# A nanobody interface with segregation and condensation protein B

The target, segregation and condensation protein B from Campylobacterales (possibly one domain of it): MNDEEINIMVLLLAISKMENNETLKDVMFQLENAGAFSLKESKKLIKELKNNKLIIDDKLSFSGIQKAKEAEKFFKI

The starting binder, a 114-residue nanobody: QVQLVETGGGLVQPGGSLRLSCTASGFSKNQEMNTWYRQAPGKQRELVAVIITFLGLKNYTDSVRGRFTISRDNTKNMVYLQMNSLKPEDTAVYYCNVWNDGSWGQGTQVTVSS

Predicted starting complex, target first:
């Protein structure tokens, strides 16, 4: 498992936990402030998630939700 | 800007223990996500452990699960990797990372040998 795979899982989990009044931009700032990865990295990964249909209309698609559940299972032991 | 210093490596016998430390100076963020990687000679760098404190999550690669423990001291902004029951297969240079921009420190050598 490489760095990008870890960051994708973290990003999906963060998006899955968005509150109704939050945007993807809010999540990106939260991740940068937590020291996870930069805004530049978040923008790159969001573009990839949109291209792969894991994000549609700035929300997780059904496939995106399933991937977020897989990420949660990966990190919980 | 960000300087990563890994310490705590050394030579140990099989079954021994080491505790690695990671200090990130010049980093203005909270360091709530930290990873350890290792690279053995002739092999690709591999994930060892990850901690994501703002999500309350940890994970380990299968070969170290139950033997290694990653932890973070929030007051000192330090990350540790406790390595128990060391095996020759754990011999590698160990790297920590607090920012995923392709930058790496020098690492710390861990050698497990009789």
């Amino acid at each position: 498992m490489n760095d990008e795979e870890i960051n994708i899982m973290v990003l999906l989990l963060a998006i899955s936990k968005m509150e109704n009044n939050e945007t993807l931009k809010d999540v990106m700032f939260q991740l940068e402030n937590a020291g996870a990865f930069s805004l530049k990295e978040s923008k790159k990964l969001i573009k990839e998630l949109k291209n792969n249909k894991l994000i549609i209309d700035d929300k997780l698609s059904f496939s995106g939700i399933q991937k977020a559940k897989e990420a949660e299972k990966f990190f919980k032991i | 800007q960000v300087q990563l210093v890994e310490t705590g490596g050394g030579l140990v016998q099989p079954g021994g223990s080491l505790r690695l430390s990671c200090t990130a100076s010049g980093f203005s963020k909270n360091q709530e996500m930290n990873t350890w990687y290792r690279q053995a000679p002739g092999k690709q760098r591999e994930l060892v452990a990850v901690i994501i404190t703002f999500l309350g999550l940890k994970n380990y690669t299968d070969s170290v699960r139950g033997r290694f423990t990653i932890s973070r001291d929030n007051t000192k902004n330090m990350v540790y990797l406790q390595m128990n029951s060391l095996k020759p297969e754990d011999t590698a240079v160990y790297y920590c990372n607090v920012w995923n921009d392709g930058s790496w420190g020098q690492g710390t050598q861990v050698t497990v040998s009789s």

The site includes helical target residues such as D3, I6, V10, L31 to A34, F74 and F75, along with the loop from G35 to S38. The nanobody meets it with its binding loops, CDR1, CDR2 and CDR3, and part of its framework. Numbering is sequential along each chain and follows no antibody scheme.

All structures and effects here come from computation, and none from experiment. Each mutant is built from, and compared with, the best design so far, called the current lead.

## CDR1 and CDR3 around the target loop

With K to R at position 29 in CDR1 and N to Q at position 100 in CDR3, predicted affinity decreases. In the current lead, K29 forms a salt bridge with target E32 and lies against N33 and G35, while binder N100 touches target D3 and N7. Both swaps preserve chemistry but alter reach. The mutant cannot be placed reliably, so the cause stays open.

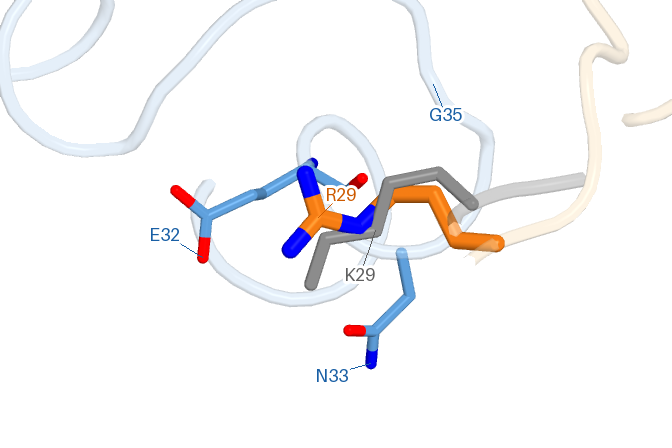
K to R at position 29 beside target E32, N33 and G35, with the old side chain gray, the new one orange and target residues blue. These views use one predicted model apiece and draw its polar contacts as dashes; the description keeps to bonds found in a majority of the models.

Should F to L at position 27 in CDR1 be adopted, the target is expected to be held more weakly. F27 rests on target G35, where the lack of a side chain exposes the backbone. Leucine gives no dependable model, but a flat ring may cover that surface better.

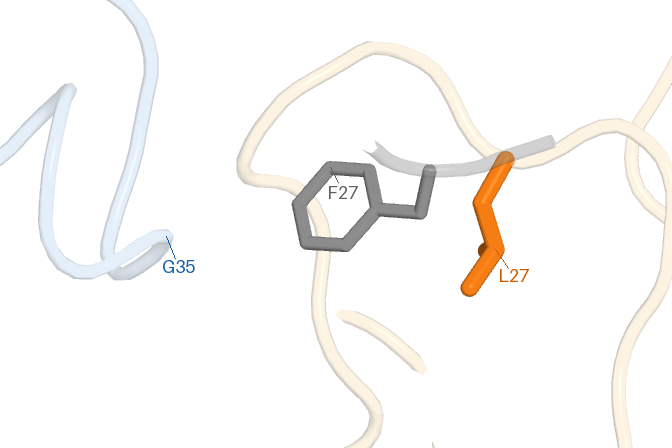
F to L at position 27, near target G35.

## CDR2 and the aromatic patch

Predicted binding for I to L at position 52 in CDR2 is far weaker than for the current lead. I52 packs against target F75, and the placement of leucine is uncertain. Since the two are isomers, the loss suggests that shape matters here, perhaps isoleucine's branch at the beta carbon, next to the backbone.

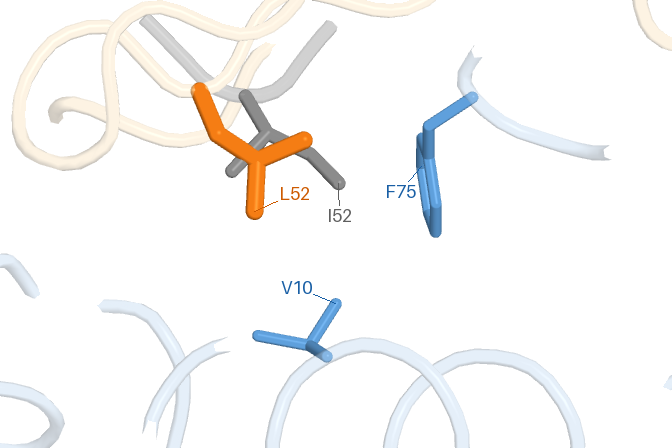
I to L at position 52, with target V10 and F75.

With L to G at position 57 in CDR2, computed affinity increases, and this mutant becomes the current lead. L57 lies against target F75, whereas glycine only grazes F75 and I77. However, binder K58 gains a backbone-to-backbone hydrogen bond with F75. Losing the side chain plausibly lets the two main chains approach and pair.

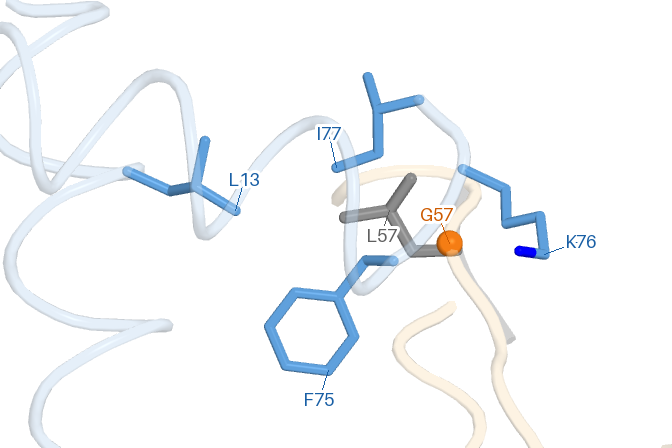
L to G at position 57, with target L13, F75, K76 and I77.

Should N to D at position 59 in CDR2 be adopted, the predicted hold on the target is much weaker. N59 touches target F74 and hydrogen-bonds to its backbone. No trustworthy structure emerges, but aspartate's charged side chain cannot donate a hydrogen bond, which may leave it poorly matched to a backbone carbonyl.

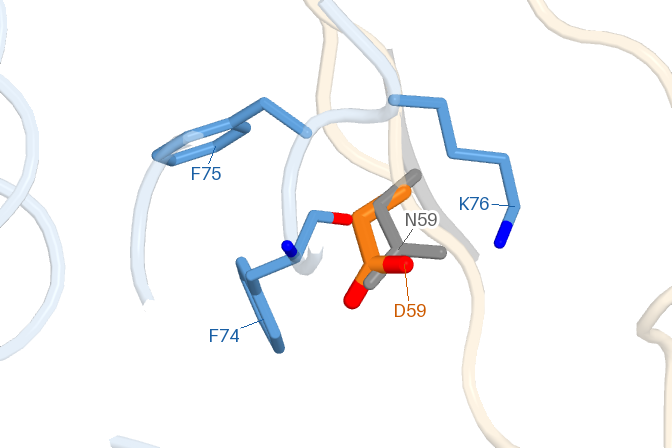
N to D at position 59, with target F74, F75 and K76.

Modelled binding for I to P at position 52 with K to R at position 58 is weaker than for the current lead. Both original residues engage target F75, I52 by packing and K58 through its backbone. The new contacts are uncertain. Proline may distort CDR2, although its effect cannot be separated from arginine's.

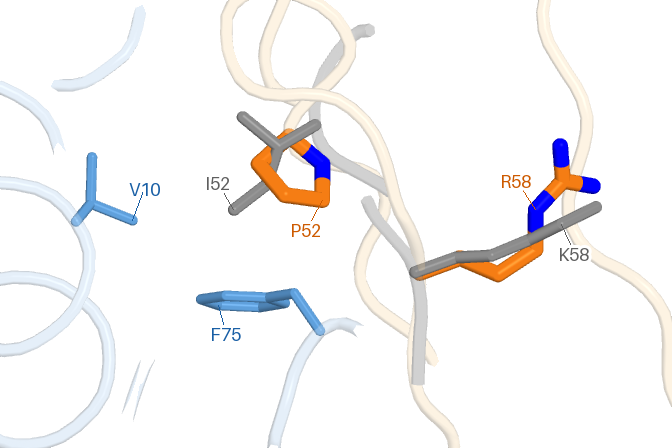
I to P at position 52 and K to R at position 58, with target V10 and F75.

## CDR1 and CDR2 along the target backbone

With F to V at position 27, predicted affinity stays about the same, and the current lead is kept. Valine gives up the contact with target G35. Binder K29 also leaves target E32, and N30 loses its backbone pairing with target N33. New CDR3 hydrogen bonds may compensate: N100 bonds to target N7 and A36, and D101 to target S38.

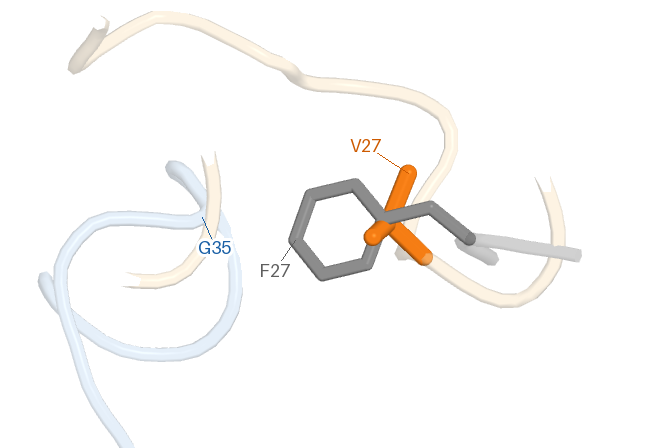
F to V at position 27, near target G35.

Should K to H at position 29 and K to E at position 58 be adopted, the target is predicted to be held more tightly. Both swaps carry forward. K29 at this stage simply rests against target E32; histidine keeps that contact and adds a hydrogen bond to its backbone. Binder E58 retains the main-chain bond to target F75. The new bond, the more negative charge or both could be responsible.

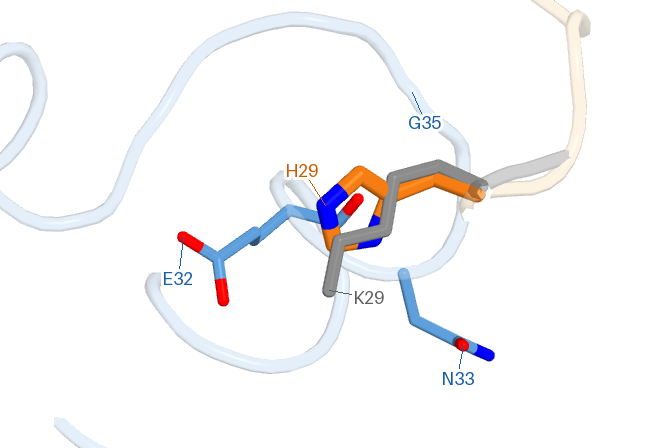
K to H at position 29, with target E32, N33 and G35.

Computed binding for N to R at position 30 with E to I at position 32, both in CDR1, falls far below the current lead's. Binder N30 pairs with the backbone of target N33 and G35, binder E32 pairs with that of A34, and both pack against A34. The mutant has no reliable placement; its bulkier or branched side chains may disturb this close fit.

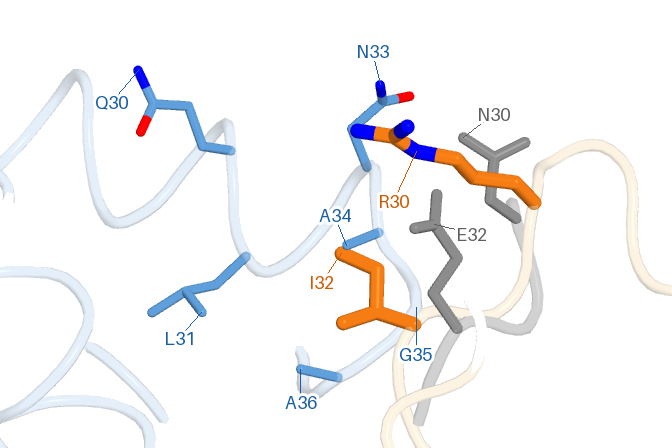
N to R at position 30 and E to I at position 32, laid onto the earlier design's pose, with target Q30, L31 and N33 to A36.

With F to D at position 54 in CDR2 and V to I at position 98 in CDR3, predicted affinity drops sharply. F54 sits against target L31, A34 and A36, while V98 only brushes target G35 and A36. Putting a charge into the nonpolar patch is the likelier cause, but the swaps are not isolated and the new arrangement is uncertain.

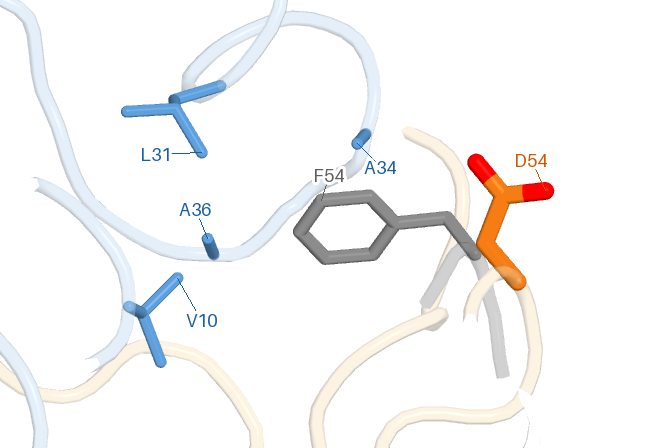
F to D at position 54, with target V10, L31, A34 and A36.

Should N to G at position 30 and L to F at position 55 in CDR2 be adopted, a weaker hold is expected. F55 keeps leucine's contacts with target L13 and K17 and adds A14 and I77. G30 keeps only the backbone pairing with target N33. CDR1 also rearranges: F27 leaves target G35, H29 moves from target E32 to G35, and Q31 pairs with target A34. The extra packing apparently fails to offset these changes.

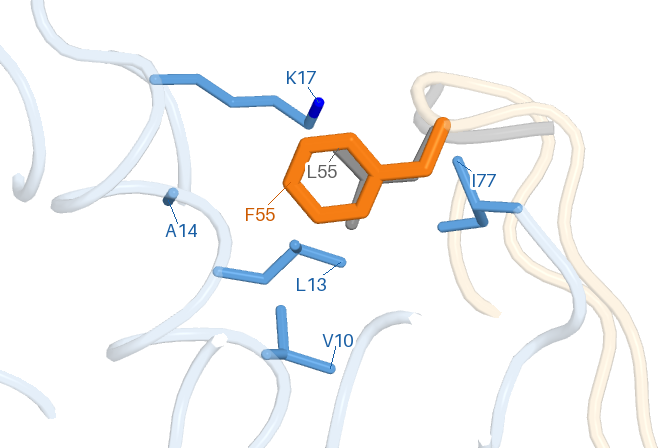
L to F at position 55, with target V10, L13, A14, K17 and I77.

## The binding loops across the helical face

Predicted binding for Q to F at position 31 in CDR1 with V to F at position 50 in CDR2 is far below the current lead's. Q31 hardly reaches target A34, whereas V50 packs against target F75. A ring at position 50 may crowd that spot, though without a credible model neither swap can be singled out.

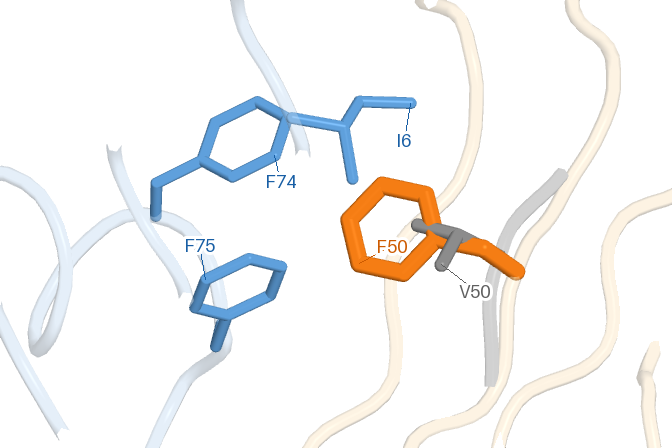
V to F at position 50, with target I6, F74 and F75.

With N to S at position 59 and N to Q at position 100, modelled affinity increases, and both swaps join the current lead. Serine keeps the packing and hydrogen bond at target F74 and also touches F75. Q100 stays against target D3 but lacks asparagine's hydrogen bonds to N7. A smaller donor may fit position 59 better, although the contacts do not settle which swap helps.

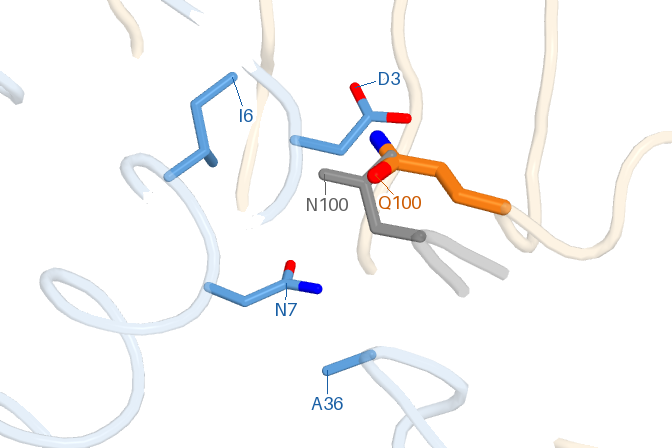
N to Q at position 100, with target D3, I6, N7 and A36.

Should Q to M at position 31 and I to R at position 52 be adopted, the computed hold is far weaker. Q31 only skims target A34, while I52 makes a hydrophobic contact with target F75. The mutant cannot be positioned with confidence, but a long, charged side chain probably suits that nonpolar spot poorly.

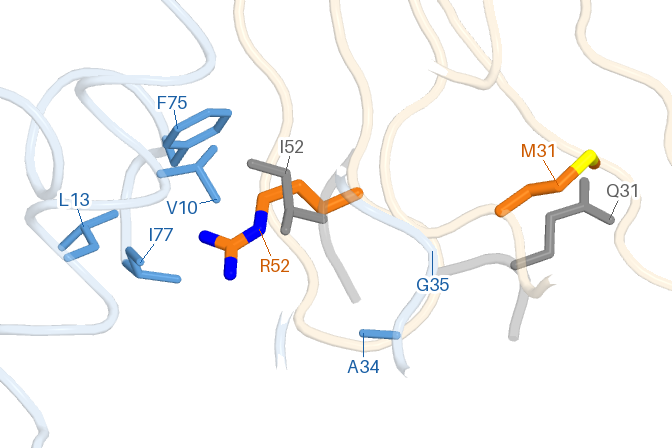
I to R at position 52 and Q to M at position 31, with target V10, L13, A34, G35, F75 and I77.

Predicted binding for E to R at position 58 with S to N at position 59 is lower than for the current lead. R58 preserves the backbone bond to target F75, but N59 touches F74 and F75 without serine's hydrogen bond. Binder V50 loses target F75, while W99 gains target A36. Asparagine makes that bond in earlier leads, so its fit seems to depend on its neighbors.

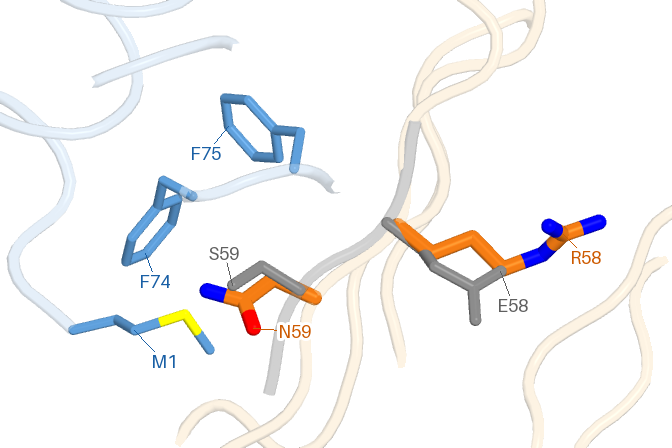
S to N at position 59 and E to R at position 58, with target M1, F74 and F75.

With F to M at position 27 and L to V at position 55, affinity is expected to decrease greatly. Methionine finds no lasting contact in place of target G35, and H29 loses both its packing and its hydrogen bond at target E32. V55 keeps target L13 and trades K17 for V10, F75 and I77. The loosening of CDR1 may outweigh anything gained in CDR2.

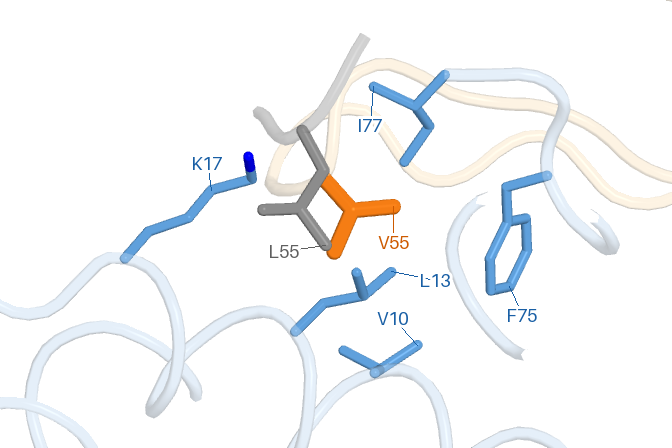
L to V at position 55, with target V10, L13, K17, F75 and I77.

Should I to V at position 52 and E to D at position 58 be adopted, the predicted hold tightens, making this the current lead. Each side chain shortens while keeping its character, beta-branched at 52 and acidic at 58. V52 still packs against target F75 and D58 still pairs with its backbone, while binder S59 loses touch with F75. These contacts do not explain the gain.

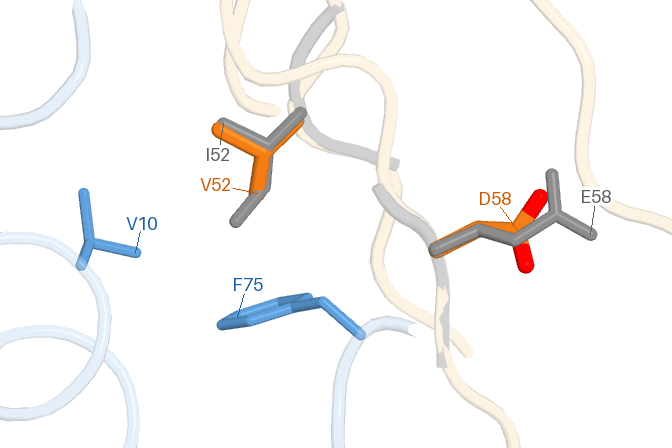
E to D at position 58 and I to V at position 52, with target V10 and F75.

Modelled binding for E to V at position 32 with G to A at position 56 in CDR2 is much weaker than for the current lead. V32 touches target A34 to A36 but loses the backbone bond to A34, and A56 loses glycine's faint contact with target I77. Binder V50 gains target F74, and V52 and F54 gain target V10. However, F27 leaves target G35, and H29 and N30 lose hydrogen bonds to the backbone of target E32 and N33. Added packing seems a poor substitute for those bonds.

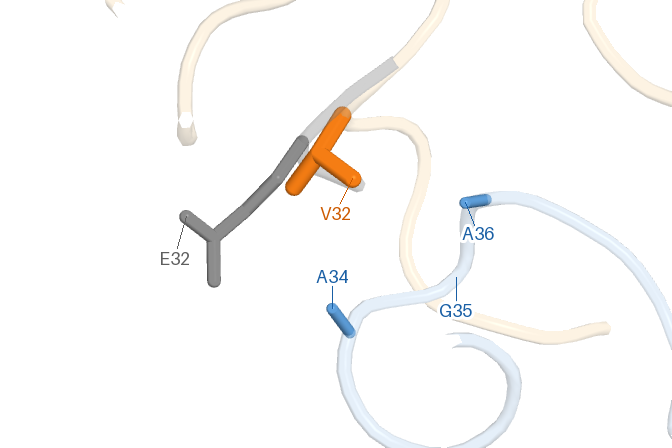
E to V at position 32, with target A34, G35 and A36.

With V to F at position 52 and G to Y at position 56, predicted affinity falls steeply. F52 reaches target V10 and I77 as well as F75, while Y56, like glycine, only grazes I77. Binder S59 regains F75, but F27 leaves target G35, and H29 trades its bond and packing at target E32 for contact with G35. Bulk in CDR2 may shift the whole nanobody at CDR1's expense.

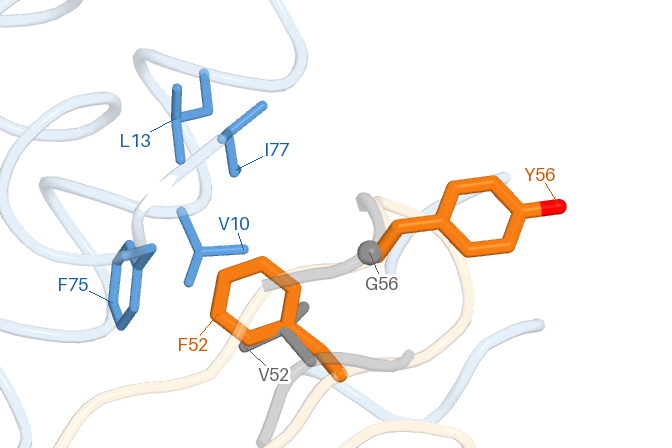
V to F at position 52 and G to Y at position 56, with target V10, L13, F75 and I77.

## The whole interface

The best design carries H29, V52, G57, D58, S59 and Q100. Its interface is modelled with confidence, and it is predicted to bind far better than the start.

Its sequence: QVQLVETGGGLVQPGGSLRLSCTASGFSHNQEMNTWYRQAPGKQRELVAVIVTFLGGDSYTDSVRGRFTISRDNTKNMVYLQMNSLKPEDTAVYYCNVWQDGSWGQGTQVTVSS

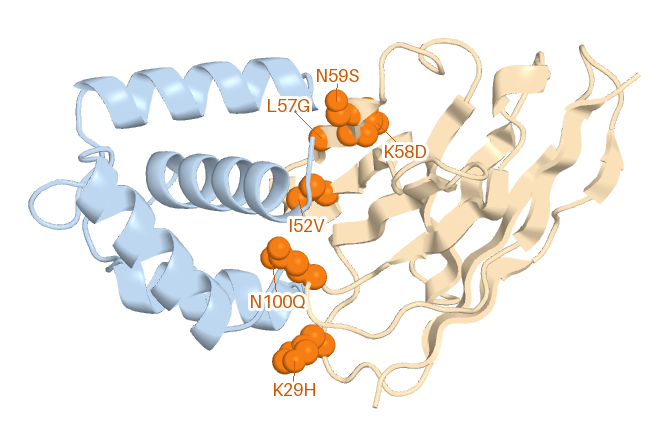
The final complex, with the target pale blue, the binder pale orange and side chains that differ from the start as orange spheres.

The predictions favor a binder that pairs with the target's backbone in separate regions at once. Along target E32 to G35, they favor hydrogen bonds from binder H29, N30 and E32, with F27 alongside, although valine is tolerated there. At target F74 and F75, they favor glycine at binder position 57 and, on the evidence of paired swaps, an acidic residue at 58 and a small hydrogen-bond donor at 59.

The favored packing puts compact, beta-branched side chains at binder positions 50 and 52 against target F75, the F54 ring on target L31, A34 and A36, and L55 beside target L13 and K17. Binder M33, Y37, L47 and W99 also contribute contacts but are never varied, and Q100 touches target D3.

The predictions disfavor leucine at 27 or 52 and aspartate at 59. Paired swaps also argue against bulk at 50 and 52, charge at 52 and 54, and replacing G56. Above all, they disfavor extra hydrophobic contact that comes at the cost of CDR1's hydrogen bonds to the target backbone.